Nanobody substitutions against bis(5'-adenosyl)-triphosphatase

The target is bis(5'-adenosyl)-triphosphatase: MSFRFGQHLIKPSVVFLKTELSFALVNRKPVVPGHVLVCPLRPVERFRDLRPDEVADLFQVTQRVGTVVEKHFHGTSLTFSMQDGPEAGQTVKHVHVHVLPRKAGDFHRNDSIYEKLQKHDKEEEDSPVSWRSEEEMAEEAAALRVYFQ

The starting nanobody, numbered sequentially along the chain: QVQLQESGGGLVQPGGSLRLSCAASGLTFSRYNMGWFRQAPGKEREFVAMILVLVVDPDYADSVKGRFTISRDNGKNTVYLQMDSLKPEDTAVYYCAATPAYDSGGVYPENWDSWGQGTQVTVSS

In silico complex, binder last:
């Protein structure tokens, strides 16, 4: 069974956690090691249009996912980012939370992460050659699934 | 044991180009992040560039962006630093560094597990 992320069909092989209302997937163009996404299952464009139970589940899953990627990727901090609406840089019309494990010195400037995230969303129209292979993504997803039993 | 060996350094005039190479052994190269640092006399070792396995785009120090290009060839277990438009300020010993793919690497020398011996680059008229 595939998952939906905006207009994209997502193979189960790159999904590492699913709840009743949310799922988490590895990123095809991560900006740091362990950059993953958490999404509601329903393809809702704007955060304000989620139901209260969807909001609760999304953030509970986000918290669980953050703990795991911080540990697996040897991070010491987490960045969580949601770009809600076109002026905030949303290009995929589906609510999603970026989860990024962080470590001292991972960027030259700490605010570079925000510039890279803006570029990440805008580059969804880039050539597939610049993306990670499905095999690489599936390996990462498989490794992360171990943490969720 | 991971071993890194730099080559390609030398003397070059301002505006010139050099290509550094770093051959790696004792590792599964495709599973290691690679980076370049440099150290001028009397200064601390500073970040130049890195190419991470799990991140598509390389990252560069501001002082070298647009002039230097990092690349890797997994078939030859080698990382390269193409240095164009060289300036006297680029004069330094250049070091290759490596750390496992699931680490972030980074701009601090302590982000990196393994180091080469260094190769001297001198930019002088």
């Amino acid at each position: 069974m595939s998952f939906r992320f905006g207009q994209h069909l997502i193979k189960p092989s790159v999904v590492f956690l699913k709840t009743e209302l949310s799922f988490a997937l590895v990123n095809r163009k991560p900006v740091v090691p362990g950059h993953v996404l958490v999404c509601p299952l329903r393809p809702v464009e704007r955060f304000r249009d989620l139901r209260p139970d969807e909001v609760a589940d999304l953030f509970q899953v986000t918290q669980r996912v953050g703990t795991v990627v911080e540990k697996h990727f040897h991070g010491t901090s987490l960045t969580f980012s949601m770009q809600d609406g076109p002026e905030a840089g949303q290009t995929v019309k589906h609510v999603h939370v970026h989860v990024l494990p962080r470590k001292a010195g991972d960027f030259h400037r700490n605010d570079s992460i925000y510039e890279k995230l803006q570029k990440h969303d805008k580059e969804e129209e880039d050539s597939p050659v610049s993306w990670r292979s499905e095999e690489e993504m599936a390996e990462e997803a498989a490794a992360l699934r171990v943490y969720f039993q | 044991q991971v071993q890194l060996q730099e080559s390609g350094g030398g003397l070059v005039q301002p505006g010139g180009s050099l290509r550094l190479s770093c051959a790696a052994s004792g590792l599964t190269f495709s599973r290691y992040n690679m980076g370049w640092f440099r150290q001028a006399p009397g200064k601390e070792r500073e970040f130049v560039a890195m190419i991470l396995v799990l991140v598509v785009d390389p990252d560069y120090a501001d002082s070298v962006k647009g002039r230097f290009t990092i690349s890797r060839d997994n078939g030859k277990n080698t990382v390269y630093l193409q240095m164009d438009s060289l300036k006297p300020e680029d004069t330094a010993v250049y070091y290759c560094a490596a750390t496992p793919a699931y680490d972030s690497g980074g701009v601090y020398p302590e982000n990196w597990d393994s180091w080469g011996q260094g190769t001297q680059v001198t930019v002088s008229s």

All structures and outcomes here are computed predictions that have not been tested in the lab.

Problem 1: Does pairing V55I with Y102G help or hurt predicted binding?

Solution: It hurts. In the starting design, our first parent, V55 in CDR2 rests against target V31, V32 and P33, while Y102 in CDR3 lies against target H74. The variant has no reliable placement on the target, so its contacts cannot be read. Crowding at 55 or losing the ring at 102 could be responsible. Neither substitution is kept.

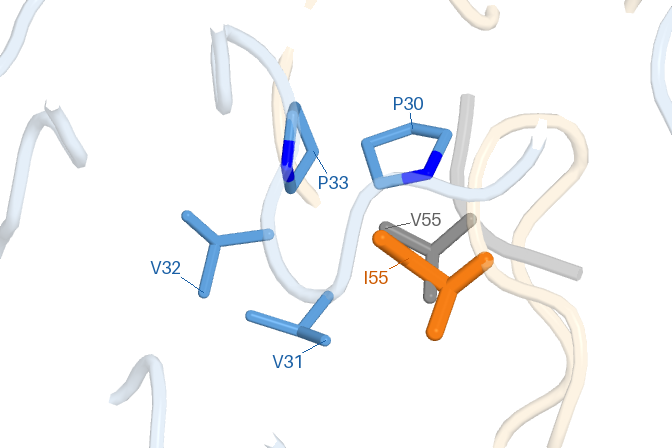
Binder V55I beside target P30, V31, V32 and P33, with the old side chain gray, the new one orange and target residues blue. Throughout, dashed lines are the polar contacts of just the one model drawn; a bond that most other predictions lack is treated as absent in the text.

Problem 2: Quick sanity check on binder G105S: gain, loss, or wash?

Solution: A predicted loss, so the parent stays. This CDR3 glycine only grazes the target's G105 and D106, and with serine the binding arrangement becomes uncertain. Such light contact explains little, though glycine may allow a loop shape that serine disfavors.

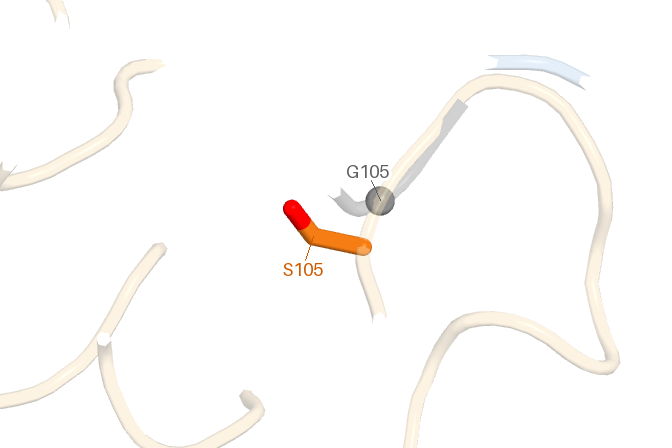
Binder G105S, with no target residue near enough to draw.

Problem 3: Does D57E with N111D reduce binding to the target?

Solution: Yes, the prediction drops sharply. In the parent, D57 in CDR2 sits near the like charge of target E123, and N111 in CDR3 hydrogen bonds to the backbone of target A104. The variant cannot be placed with confidence. Glutamate keeps the negative charge at 57, while aspartate removes the side chain's hydrogen bond donor at 111, so either could contribute. Both are dropped.

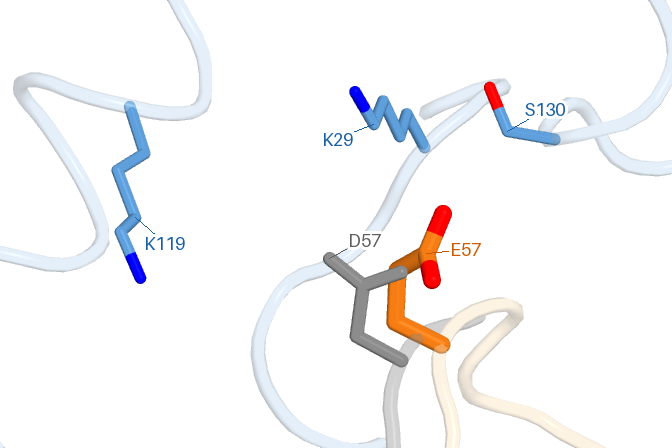
Binder D57E with target K29, K119 and S130.

Problem 4: What happens to binding in the L54I variant?

Solution: It likely goes up, and this becomes the parent. Leucine at this CDR2 position contacts target P33 and F73. Isoleucine keeps P33 and trades F73 for target P30 and R132. The two side chains are equal in size, but isoleucine branches closer to the backbone, a shape that may fit better against the target loop's prolines.

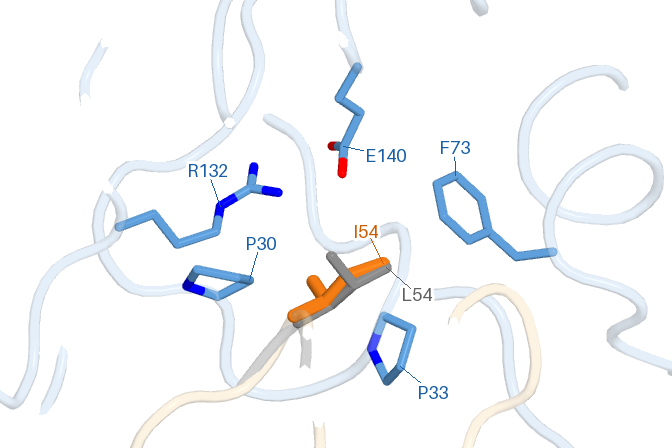
Binder L54I with target P30, P33, F73, R132 and E140.

Problem 5: Weaker or stronger: the binder with D103W?

Solution: Much weaker, by prediction. The parent's D103, in CDR3, forms a salt bridge with target K103. Tryptophan gives that up and leans on target H74 instead. A bulky ring appears to be a poor replacement for a small polar partner to the lysine, and aspartate stays.

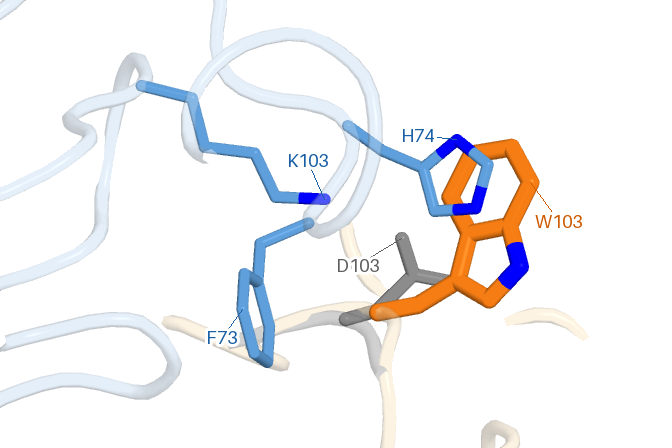
Binder D103W with target F73, H74 and K103.

Problem 6: Does combining I54M and N111W help or hurt?

Solution: It hurts predicted binding badly. The parent's I54 nestles against target P30, P33 and R132, and its N111 bonds to the backbone of target A104. No trustworthy arrangement emerges for the variant. Flexible methionine may lose the branched fit, or tryptophan may be too large for the asparagine's place. This round cannot separate the two, and the parent stands.

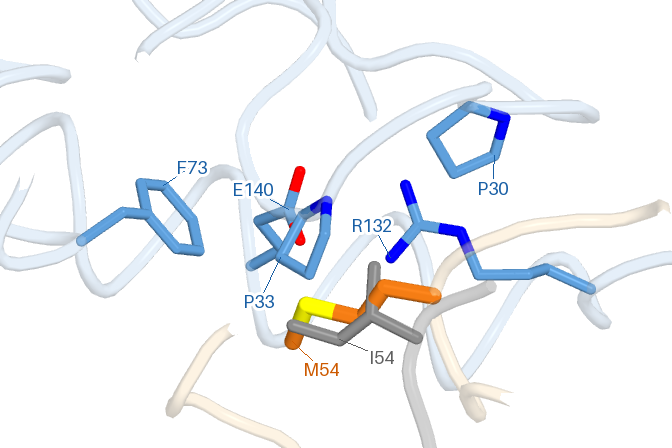
Binder I54M with target P30, P33, F73, R132 and E140.

Problem 7: Quick check on I54W plus D57P: gain, loss, or wash?

Solution: A loss in modelled binding. W54 still meets target P30 and R132 but lets go of P33. In the current parent, D57 makes a salt bridge with target K29 and a hydrogen bond to target S130, whereas proline makes no lasting contact. Binder V56 also loses target S130, although binder Y102 picks up target F73. The missing polar contacts are a plausible cost, but the tryptophan may share the blame. Neither substitution carries forward.

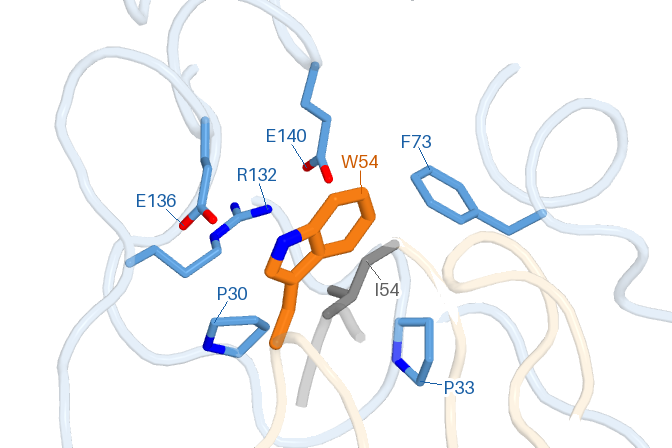
Binder I54W with target P30, P33, F73, R132, E136 and E140.

Problem 8: Does D103N reduce binding to the target?

Solution: No, predicted binding roughly holds. The salt bridge to target K103 becomes a hydrogen bond to the same lysine. Set beside the tryptophan result, this suggests that a compact polar group matters more here than a full negative charge. With no clear gain, the parent keeps D103.

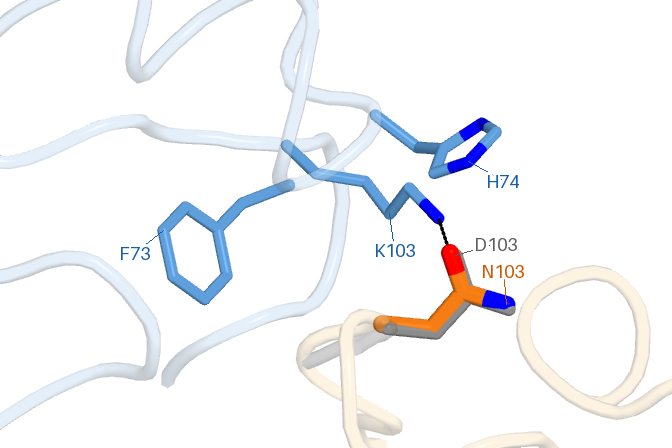
Binder D103N with target F73, H74 and K103.

Problem 9: What happens to binding with D103G and G106F together?

Solution: It likely falls a long way. Binder D103 pairs with target K103 in the parent, and G106, also in CDR3, just brushes target G105 and D106. The variant's position on the target is unresolved. Removing the polar side chain and putting a ring where there was only glycine could each disturb the loop, and both changes are discarded.

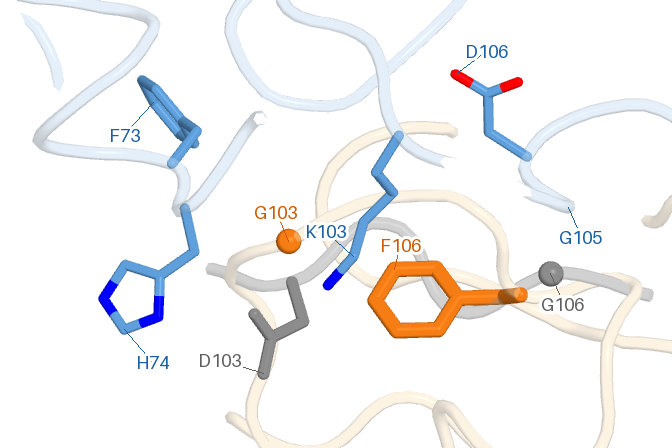
Binder D103G and G106F, laid onto the parent's pose, with target F73, H74, K103, G105 and D106.

Problem 10: Weaker or stronger: the binder with Y102L?

Solution: Stronger in the prediction, making it the new parent. Tyrosine lies against target H74, in a loop, while leucine settles against the neighboring helix residues H72 and F73. A smaller, nonpolar side chain seems to suit this aromatic patch better than the long, flat tyrosine does.

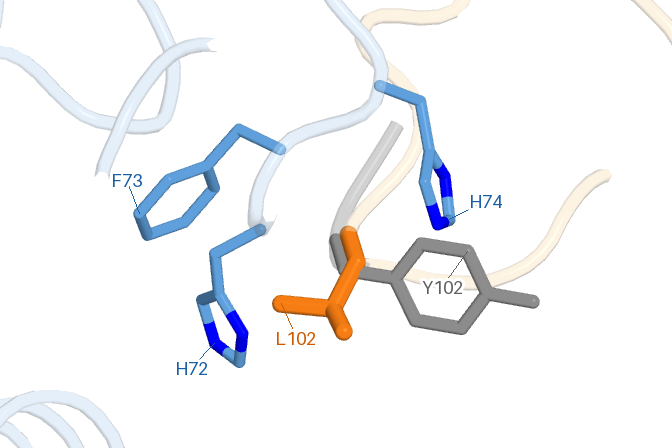
Binder Y102L with target H72, F73 and H74.

Problem 11: Does V55I on its own help or hurt?

Solution: It hurts computed binding. Isoleucine retains valine's contacts with target V31, V32 and P33 and even adds P30, so lost contacts do not explain the result. Valine may already fill the space, leaving an extra methyl group to strain the fit. V55 stays, and round 1's decline cannot simply be pinned on Y102G.

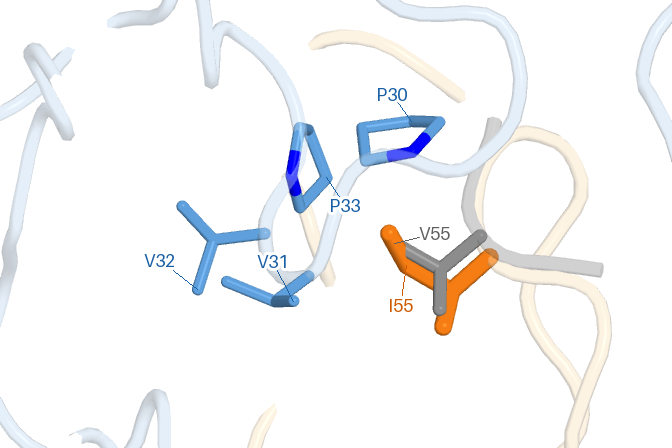
Binder V55I with target P30, V31, V32 and P33.

Problem 12: Quick sanity check on P100G with A101F: gain, loss, or wash?

Solution: A predicted gain, and both join the parent. Neither original CDR3 residue holds a steady contact with the target. Afterward G100 still has none, and F101 only skims target P33. Over in CDR2, binder V56 gains contact with target R132. Direct contacts hardly account for the improvement. The pair may reshape CDR3 and shift how the nanobody sits, but neither can be credited alone.

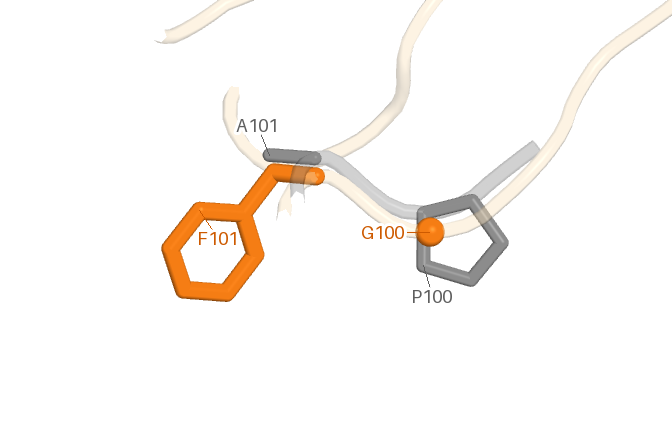
Binder P100G and A101F, with no target residue near enough to draw.

Problem 13: Does D103G with S104R reduce binding to the target?

Solution: Yes, it is predicted to reduce it greatly. In this parent, D103 both rests on and hydrogen bonds to target H74, while its CDR3 neighbor S104 makes only glancing contact with target P33, K103 and D106. Glycine at 103 is left faintly touching target P33 and H74. Arginine at 104 hydrogen bonds to the backbone of target P33, F73 and P101 and presses against P33, H74, P101 and K103. Meanwhile binder V56 loses target R132.

The new contacts look impressive, but they may not repay the loss of aspartate or the cost of confining a positive charge beside a target lysine. The parent is unchanged.

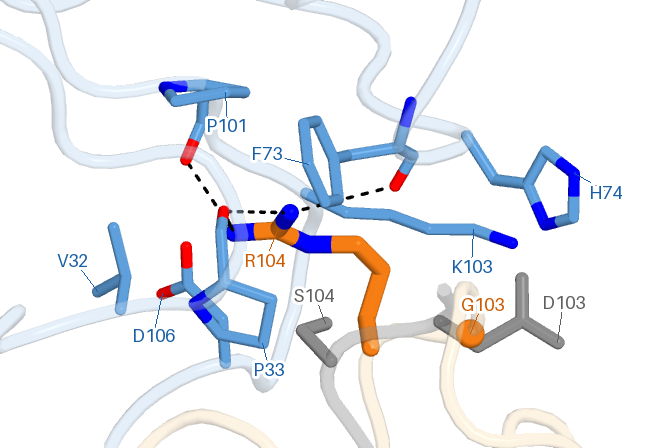
Binder D103G and S104R with target V32, P33, F73, H74, P101, K103 and D106.

Problem 14: What happens to binding in the L102F variant?

Solution: It likely drops steeply. Phenylalanine keeps leucine's contacts with target H72 and F73 and adds H74, while target R132 switches from binder V56 to I54. Those contacts alone do not explain so large a fall. Both aromatic residues tried at 102 fare worse than leucine, suggesting that a rigid ring sits awkwardly here and nudges the rest of the interface. Leucine stays.

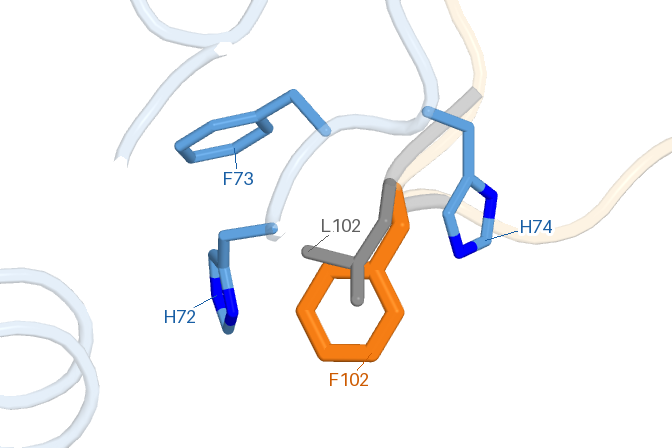
Binder L102F with target H72, F73 and H74.

Problem 15: Weaker or stronger: the binder with S104Y?

Solution: Weaker, as modelled. Serine scarcely reaches target P33, K103 and D106, whereas tyrosine lies against target V32, P33, D106 and F107. Binder V107 also gains contact with target F107. As in the arginine variant, more contact accompanies a poorer result, perhaps because a large residue at 104 wedges between target loops. Serine is retained.

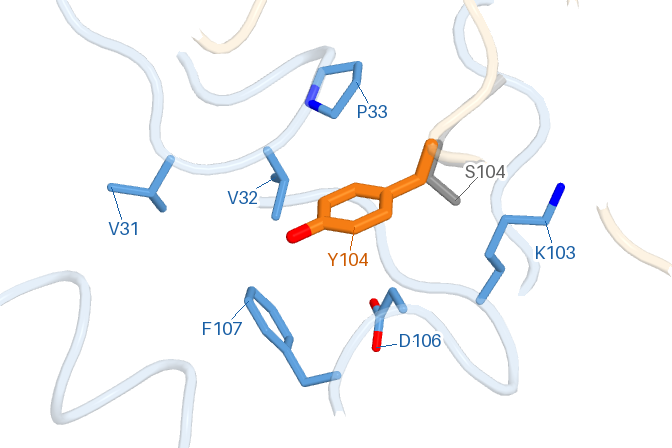
Binder S104Y with target V31, V32, P33, K103, D106 and F107.

The best design comes from round 12 and carries L54I, P100G, A101F and Y102L. It is predicted to bind far better than the starting nanobody, with a confidently modelled interface.

Its sequence is: QVQLQESGGGLVQPGGSLRLSCAASGLTFSRYNMGWFRQAPGKEREFVAMILVIVVDPDYADSVKGRFTISRDNGKNTVYLQMDSLKPEDTAVYYCAATGFLDSGGVYPENWDSWGQGTQVTVSS

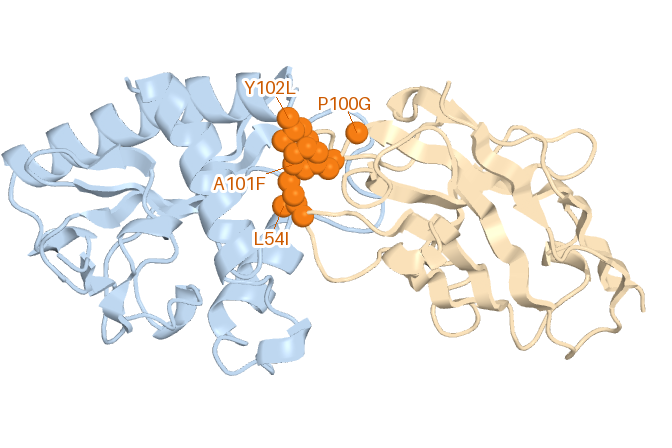
The whole final complex, with the target pale blue, the binder pale orange and side chains that differ from the start as orange spheres.

For this target, the predictions favor compact hydrophobic side chains in CDR2 around the target loop from P30 to P33. Binder L52, I54 and V55 all meet target P33, with I54 also reaching P30 and F73 in the final complex, and binder V56 rests on target S130 and R132. Shape matters: isoleucine beats leucine at 54, but valine beats isoleucine at 55. In CDR1, R31 adds a salt bridge to target E139, though no round tests it.

In CDR3, the predictions favor leucine at 102 against target H72 and F73, a small polar residue such as aspartate or asparagine at 103 near target H74 and K103, and G100 with F101 as a pair. Binder V107 and N111 hydrogen bond to the backbone of target G105 and A104, respectively, and binder Y108 lies against both.

They disfavor aromatic rings at binder positions 102 to 104 and serine in place of binder G105. Replacing binder D57, G106 or N111, or trimming D103 to glycine, also looks risky, although that evidence comes only from paired substitutions. Above all, the predictions favor a close fit over added bulk, even when the bulk brings more contact.